The starting design is an antibody Fv that sits against a VapC family toxin from Verrucomicrobiales, part of a type II toxin-antitoxin system. All structures and binding outcomes here come from computation, with no experiment behind them.

Target: MDYLLDTHTLLRALFEPTKLGKKTRKLIEDTLNSIHVSPISYWEISLKHGLGKLILPKTDPSEIPQACRDQGFTASPASADVLSTFHQLPVNADHRDPFKRLIIWQAIQNGHALVSRDRSMAFYIDHGLKLAK

Starting design: VH: DVKLVESGGGLVKLGGSLKLSCAASGFTFSKYHMSWVRQTPEKRLELVAVIYKDGNKIYYPDTVKGRFTISRDNAQNTLYLQMSSLKSEDTALYYCARDNGFPLPAMDYWGQGTTLTVSS VL: DVVMTQTPLSLPVSLGDQASISCRSSQSVEDIYSIKLLHWYLQKPGQSPKLLIYKEALRFSGVPDRFSGSGSGTDFTLKISRVEAEDLGVYFCSQLYGDRETFGGGTKLEIK

Structure prediction before any mutation:
Amino acid sequence: MDYLLDTHTLLRALFEPTKLGKKTRKLIEDTLNSIHVSPISYWEISLKHGLGKLILPKTDPSEIPQACRDQGFTASPASADVLSTFHQLPVNADHRDPFKRLIIWQAIQNGHALVSRDRSMAFYIDHGLKLAK
Amino acid sequence: DVKLVESGGGLVKLGGSLKLSCAASGFTFSKYHMSWVRQTPEKRLELVAVIYKDGNKIYYPDTVKGRFTISRDNAQNTLYLQMSSLKSEDTALYYCARDNGFPLPAMDYWGQGTTLTVSS
Amino acid sequence: DVVMTQTPLSLPVSLGDQASISCRSSQSVEDIYSIKLLHWYLQKPGQSPKLLIYKEALRFSGVPDRFSGSGSGTDFTLKISRVEAEDLGVYFCSQLYGDRETFGGGTKLEIK
């Protein structure tokens, strides 16, 4: 099963695995699953770190891609087609974070199930999003 | 085996200067952040300085900022702490510690320490 | 500034007892991606500190499974299921936030 992590779940998996739910931790650790990471997450982390809005413990954002490879996570590209068609993702009345919305769109376009704790993701099921159980 | 050996401690007068060294062996020094941590006579542990593996980022707490300088020589596998304007509260046992950085940002190996005593 | 408060300061035990050590963070800053890591170190008599538990609950290499860490929010606990003589010493918690690491005052585990 192919899963895409949102940025929050990625950071939990890397730094605070005990704060993942039992089901999510088991899903990520199961070697039969392919765990994907979006370049949008790397950009979000780097941007917010530079603005002082994301504080990493003794870690530079440039280390995150290798850390993901070492965990066996798969780099899942955000193709030009994903990026240029992002406008086709319907706008939720709550006007979600653009990083999160891009990751959702990537998950839809690639057929990956999104791993997220955000309840508002249910809106996107009607638009082709698969959510990890 | 990971080995960290601190040296250079001694007795120094108020306002004086001293340089500590830490010789590292048994691991690839340039892949690790390094830290100085001191243990006061009251046995409290206090971070003194952190230097990242490539030397490009350094952190000092306010208690030592401007008085202490951490540096490293990755070719010689040596960590340094240059201390100046020493105060009585700087009296402590100074440990060199290896810091993994990501994915395990913790000080996993500590040396035996070298003692600094600041006298009036 | 973060203050790490450990209780008790001294914990007398008999060998084979369960021991429980508490650590509380004052938690002075919050934001969406503020990652704070909780570690435990053991300093045996005459030795330097050694990493015991990292990231709240993960045992460092060579640490026996009788040691367990837990926590939620600002409250963290280290438990030893059956104390052995080699477990005696001073336990320090620490919180890492960015590059700053702040230690608790220590808990001395000693024989009754």

Binder residues carry H: or L: for the heavy or light chain, and target residues have no prefix. Numbering is sequential along each chain.

The Fv lies across a target loop running from K53 to T59, and the helices beside it. H:H33, H:V50, H:Y52 and L:L96 surround K58, which forms salt bridges with H:D99 and L:E101. In CDR-L1, L:Y33 and L:I35 pair their backbones with that of I55, while H:F102 in CDR-H3 rests on L14, F15 and A67.

## Variant 1

Would H:Y52->E with H:F102->K be a step backward for this binder? Yes, predicted binding worsens. The glutamate in CDR-H2 loses the tyrosine's packing on K58. The lysine forms a salt bridge with E63 but leaves L14, F15 and A67. The new charge pair probably cannot repay the lost packing, though either mutation could be responsible.

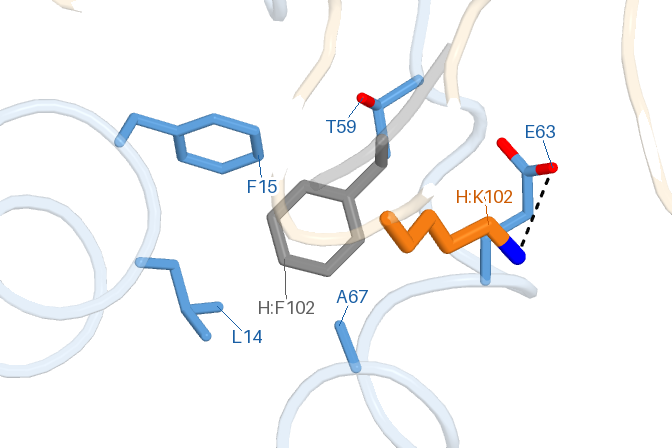
H:F102->K beside L14, F15, T59, E63 and A67, with the old side chain gray, the new one orange and target residues blue. Here and below, any dashes link polar atoms that lie close in one sampled model; the text counts only contacts that most of the models share.

## Variant 2

Is it correct to say that L:K36->V outperforms the running best? Incorrect; predicted performance is on par. Both side chains only graze E16, so this CDR-L1 charge seems to contribute little. L:L37 loses its contact with F15 at no evident cost.

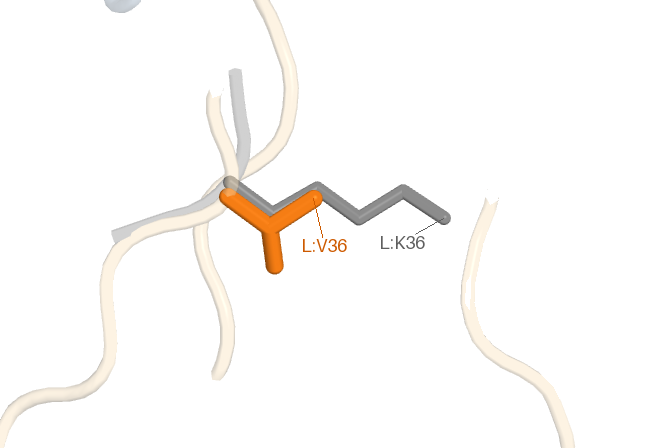
L:K36->V, with no target residue near enough to draw.

## Variant 3

Would H:M107->S with L:D31->L outcompete the running best? No, it is predicted to lose. The CDR-H3 methionine only brushes K58, and neither replacement holds a target contact. Elsewhere, L:E101 loses its salt bridge and H:H33 its packing on K58, despite some gains in CDR-L1. The effect may be indirect, through altered support for the loops.

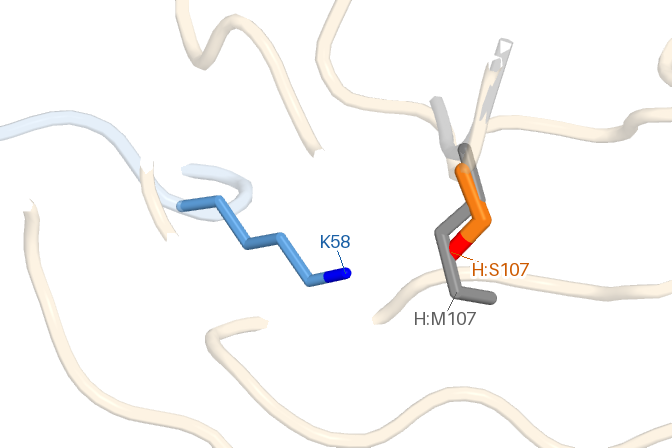
H:M107->S near K58.

## Variant 4

Would L:L58->F with L:Y97->I set the binder back? No, the prediction is a step forward. In CDR-L2, leucine hardly reaches P17 and R25, whereas the broader phenylalanine lies against both and T18. In CDR-L3, isoleucine gives up most of the tyrosine's contact with I55, which L:I32 now meets. The added helix coverage is a plausible gain, but the mutations are not separated. Both enter the running best.

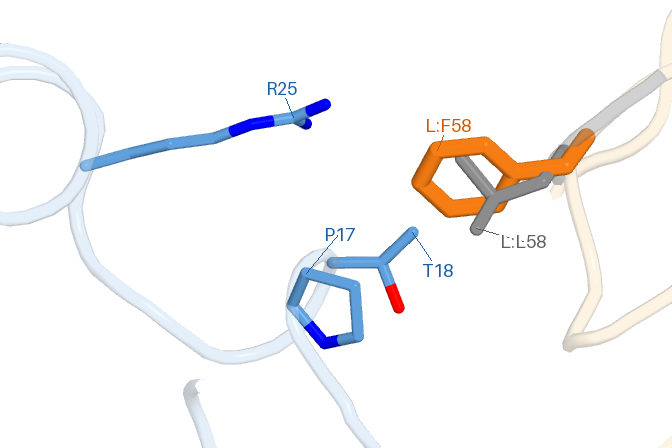
L:L58->F with P17, T18 and R25.

## Variant 5

Is it correct that L:S34->I with L:E101->D outperforms the running best? Correct; it comes out ahead in the model. Serine already contacts I55, but isoleucine offers it a more hydrophobic partner. The shorter aspartate keeps the K58 salt bridge. L:I32 moves from K53 and I55 to H8, and L:Y33 gains a hydrogen bond to K48. Either mutation may help, and both are carried forward.

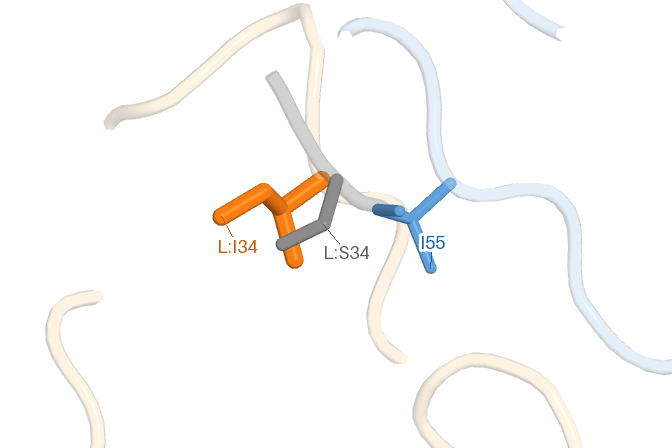
L:S34->I next to I55.

## Variant 6

Would L:I32->R outcompete the running best? Plausibly not; the predictions look evenly matched. Arginine keeps the packing on H8 but brings its positive charge near the target's K100. Any repulsion appears small or offset, and isoleucine stays.

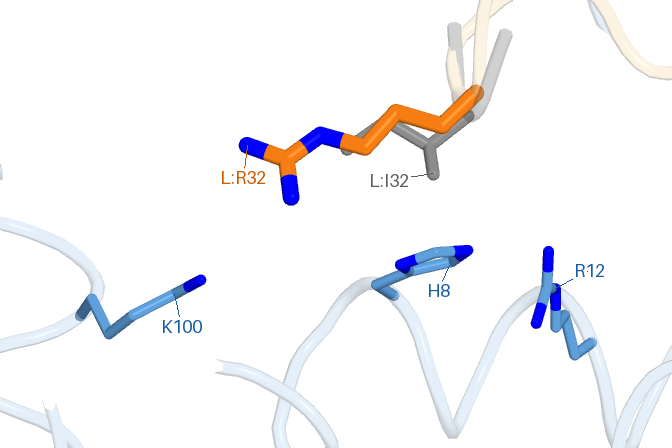
L:I32->R among H8, R12 and K100.

## Variant 7

Would H:L104->I be a step backward? No, the model has it standing still. Neither isomer makes a lasting target contact from this CDR-H3 position, so moving the branch point probably matters little.

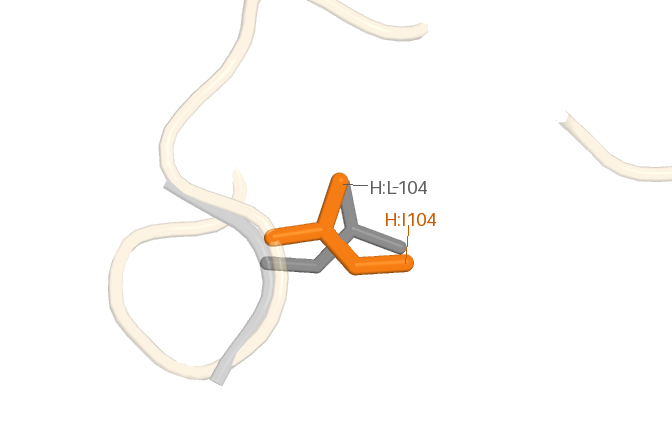
H:L104->I, with no target residue within drawing range.

## Variant 8

Is it correct that H:Y52->W with L:I34->N outperforms the running best? Incorrect; it is predicted to fall far behind. Tryptophan extends the contact from K58 to T59 and D60, but H:V50 loses K58. The polar asparagine leaves I55 and only skims R12, and L:K55 loses its hydrogen bond to the L14 backbone. Lost hydrophobic packing and crowding near K58 are both possible causes.

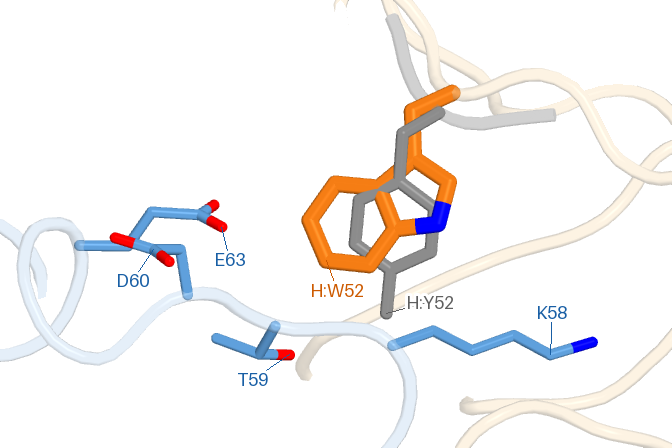
H:Y52->W with K58, T59, D60 and E63.

## Variant 9

Would L:F58->Y with L:G98->W outcompete the running best? No, it is expected to lose. Tyrosine retains the contact with P17. Tryptophan keeps the glycine's backbone hydrogen bond to K58 and adds packing on I55. These contacts do not explain the decline.

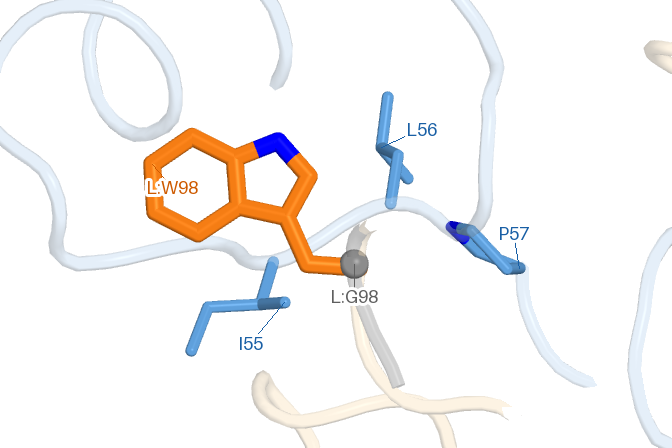
L:G98->W beside I55, L56 and P57.

## Variant 10

Would L:K36->Y with L:I97->Y be a step backward? Yes, modelled binding weakens. L:Y36 remains marginal to E16. The restored L:Y97 packs on I55, but L:I34 loses that contact, and L:Y33 and L:I35 lose their backbone bonds to I55. The ring may compete with CDR-L1 now that L:I34 is present, although L:Y36 could also disturb the loop.

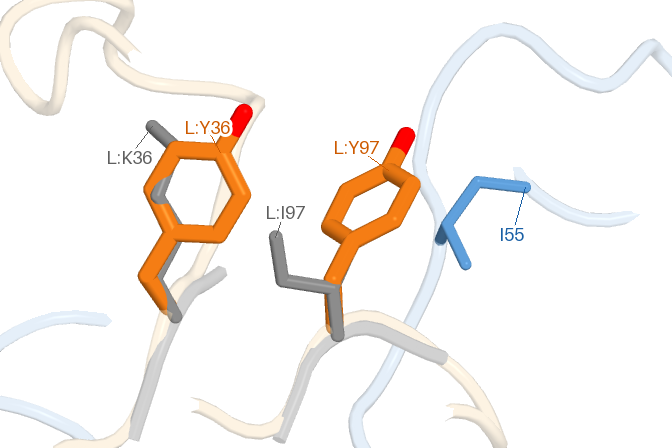
L:I97->Y and L:K36->Y, shown with I55.

## Variant 11

Is it correct that H:V50->D with L:Y33->K outperforms the running best? Incorrect; it underperforms in the prediction. Aspartate trades valine's packing on K58 for a salt bridge, though that lysine already has two acidic partners. L:K33 keeps L54 and the I55 backbone bond and adds one to K53, but loses the tyrosine's packing and hydrogen bond with K48. A third acid may be costly to bury, and lysine is an unlikely partner for K48.

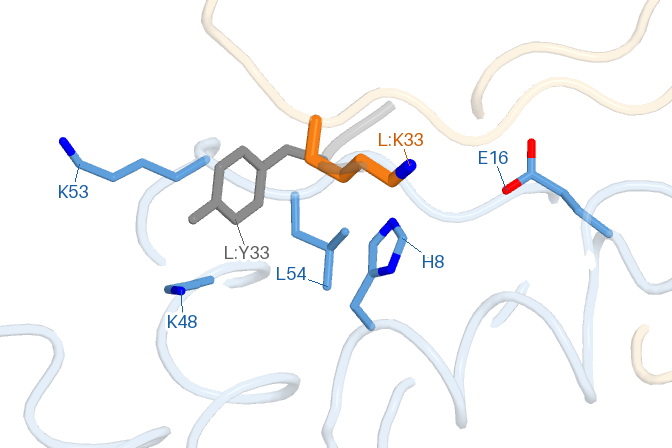
L:Y33->K with H8, E16, K48, K53 and L54.

## Variant 12

Would H:Y52->F with L:I35->K outcompete the running best? No, the model expects it to lose. Phenylalanine still lies against K58. Lysine keeps P57 and the I55 backbone bond, reaches L11 and forms a salt bridge with E16, but gives up F15. L:Y33 also loses its hydrogen bond to K48. Charge may suit this largely nonpolar spot poorly, though the missing tyrosine hydroxyl could matter too.

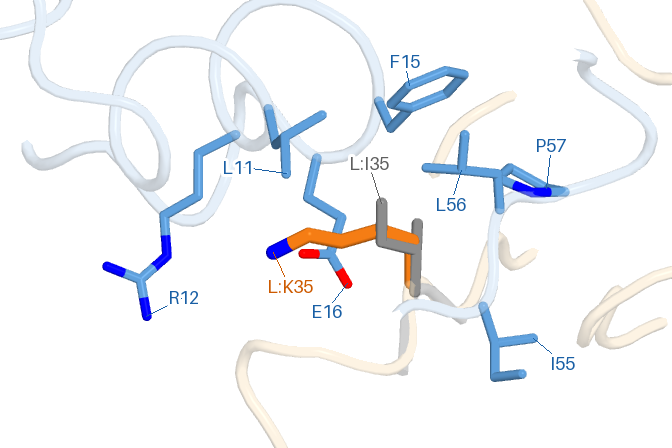
L:I35->K among L11, R12, F15, E16, I55, L56 and P57.

## Variant 13

Would L:I32->E with L:I35->G set the binder back? Yes, predicted binding worsens sharply, and the pose shifts. L:E32 leaves H8 and bonds to R12 through its backbone. Glycine loses F15, P57 and the I55 backbone bond, while L:Y33 lets go of K48 and I55. Since L:32 tolerates arginine, removing the L:I35 side chain is the likelier cause, but glutamate is not tested alone.

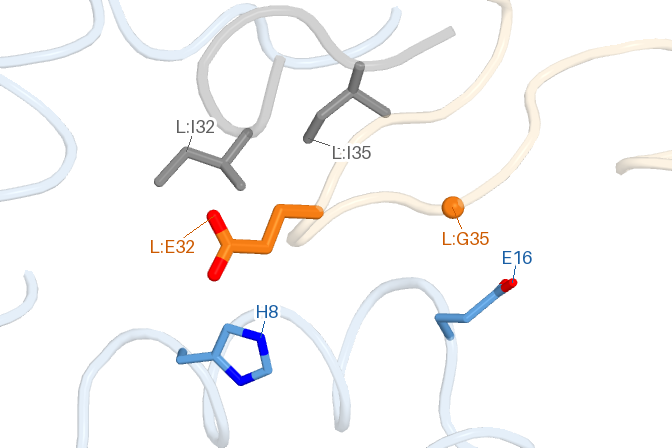
L:I35->G and L:I32->E with H8 and E16, the old binder laid onto the new pose.

## Variant 14

Is it correct that H:F102->I outperforms the running best? Correct; predicted binding improves. Isoleucine keeps L14, F15 and A67, and adds packing and a backbone hydrogen bond with T59. H:P105 now also contacts F15. The smaller, branched side chain probably lets CDR-H3 settle closer while keeping the patch covered. This single mutation earns the credit and joins the running best.

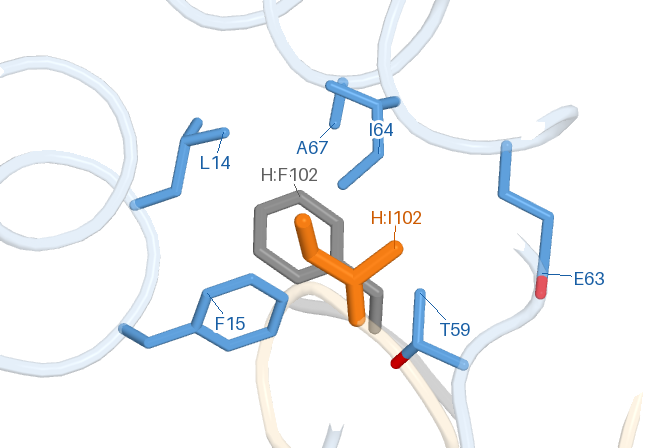
H:F102->I with L14, F15, T59, E63, I64 and A67.

## Variant 15

Would H:H33->W with L:F58->Y outcompete the running best? No, it is computed to lose. Tryptophan in CDR-H1 keeps the histidine's K58 contacts and reaches T59, but H:Y52 moves from K58 to D60 and H:I102 loses its T59 hydrogen bond. L:Y58 holds P17 without T18 or R25. Crowding by tryptophan or a poorer fit of tyrosine could each explain the loss.

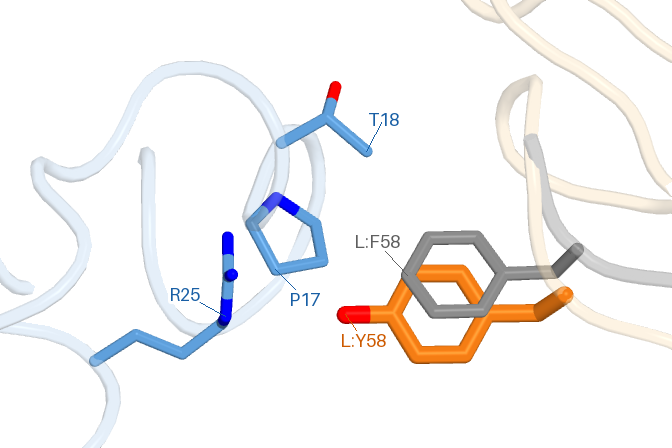
L:F58->Y beside P17, T18 and R25.

## Variant 16

Would L:G98->W with L:D101->W be a step backward? Yes, modelled binding falls steeply. The glycine's backbone bond and the aspartate's salt bridge to K58 both vanish, and the tryptophans hardly reach the target. H:V50 loses K58, and L:Y33 and L:I34 lose I55. L:W98 keeps its backbone bond in variant 9, which points to the lost acid or the combined bulk.

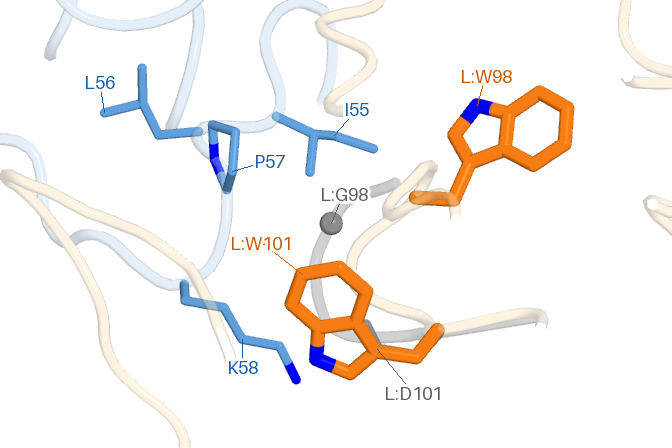
L:G98->W and L:D101->W with I55, L56, P57 and K58.

## What the target wants

The overall best is variant 14, carrying H:F102->I, L:S34->I, L:L58->F, L:Y97->I and L:E101->D. It is predicted to bind far better than the starting design, with a confidently modelled interface.

Final design: VH: DVKLVESGGGLVKLGGSLKLSCAASGFTFSKYHMSWVRQTPEKRLELVAVIYKDGNKIYYPDTVKGRFTISRDNAQNTLYLQMSSLKSEDTALYYCARDNGIPLPAMDYWGQGTTLTVSS VL: DVVMTQTPLSLPVSLGDQASISCRSSQSVEDIYIIKLLHWYLQKPGQSPKLLIYKEAFRFSGVPDRFSGSGSGTDFTLKISRVEAEDLGVYFCSQLIGDRDTFGGGTKLEIK

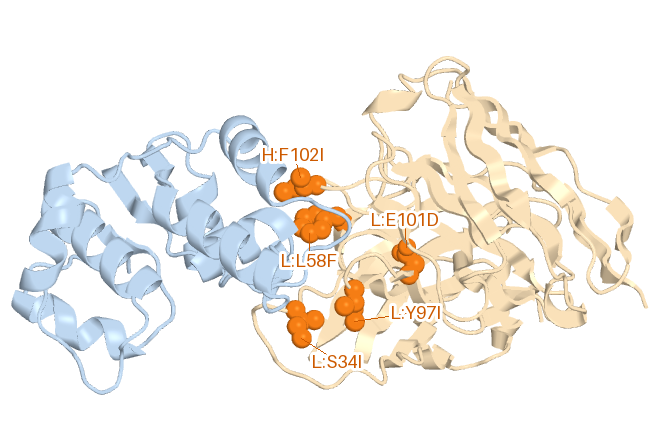
The whole final complex, with the target pale blue, the binder pale orange and side chains that differ from the start as orange spheres.

The predictions favor enclosing K58 with H:H33, H:V50, H:Y52 and L:L96, two acids at H:99 and L:101, and glycine at L:98. They favor CDR-L1 paired with the I55 backbone, with L:Y33 reaching K48 and isoleucines at L:34 and L:35. On the helices, they prefer a compact hydrophobic residue at H:102 over L14, F15 and A67, and phenylalanine at L:58 against P17, T18 and R25. L:32, L:36 and H:104 each tolerate the single substitution tried.

They disfavor tryptophans around K58, salt bridges gained at the expense of nonpolar packing, and changes that pull CDR-L1 off I55. Most of these preferences come from paired mutations, so the isoleucine at H:102 is the best-isolated gain.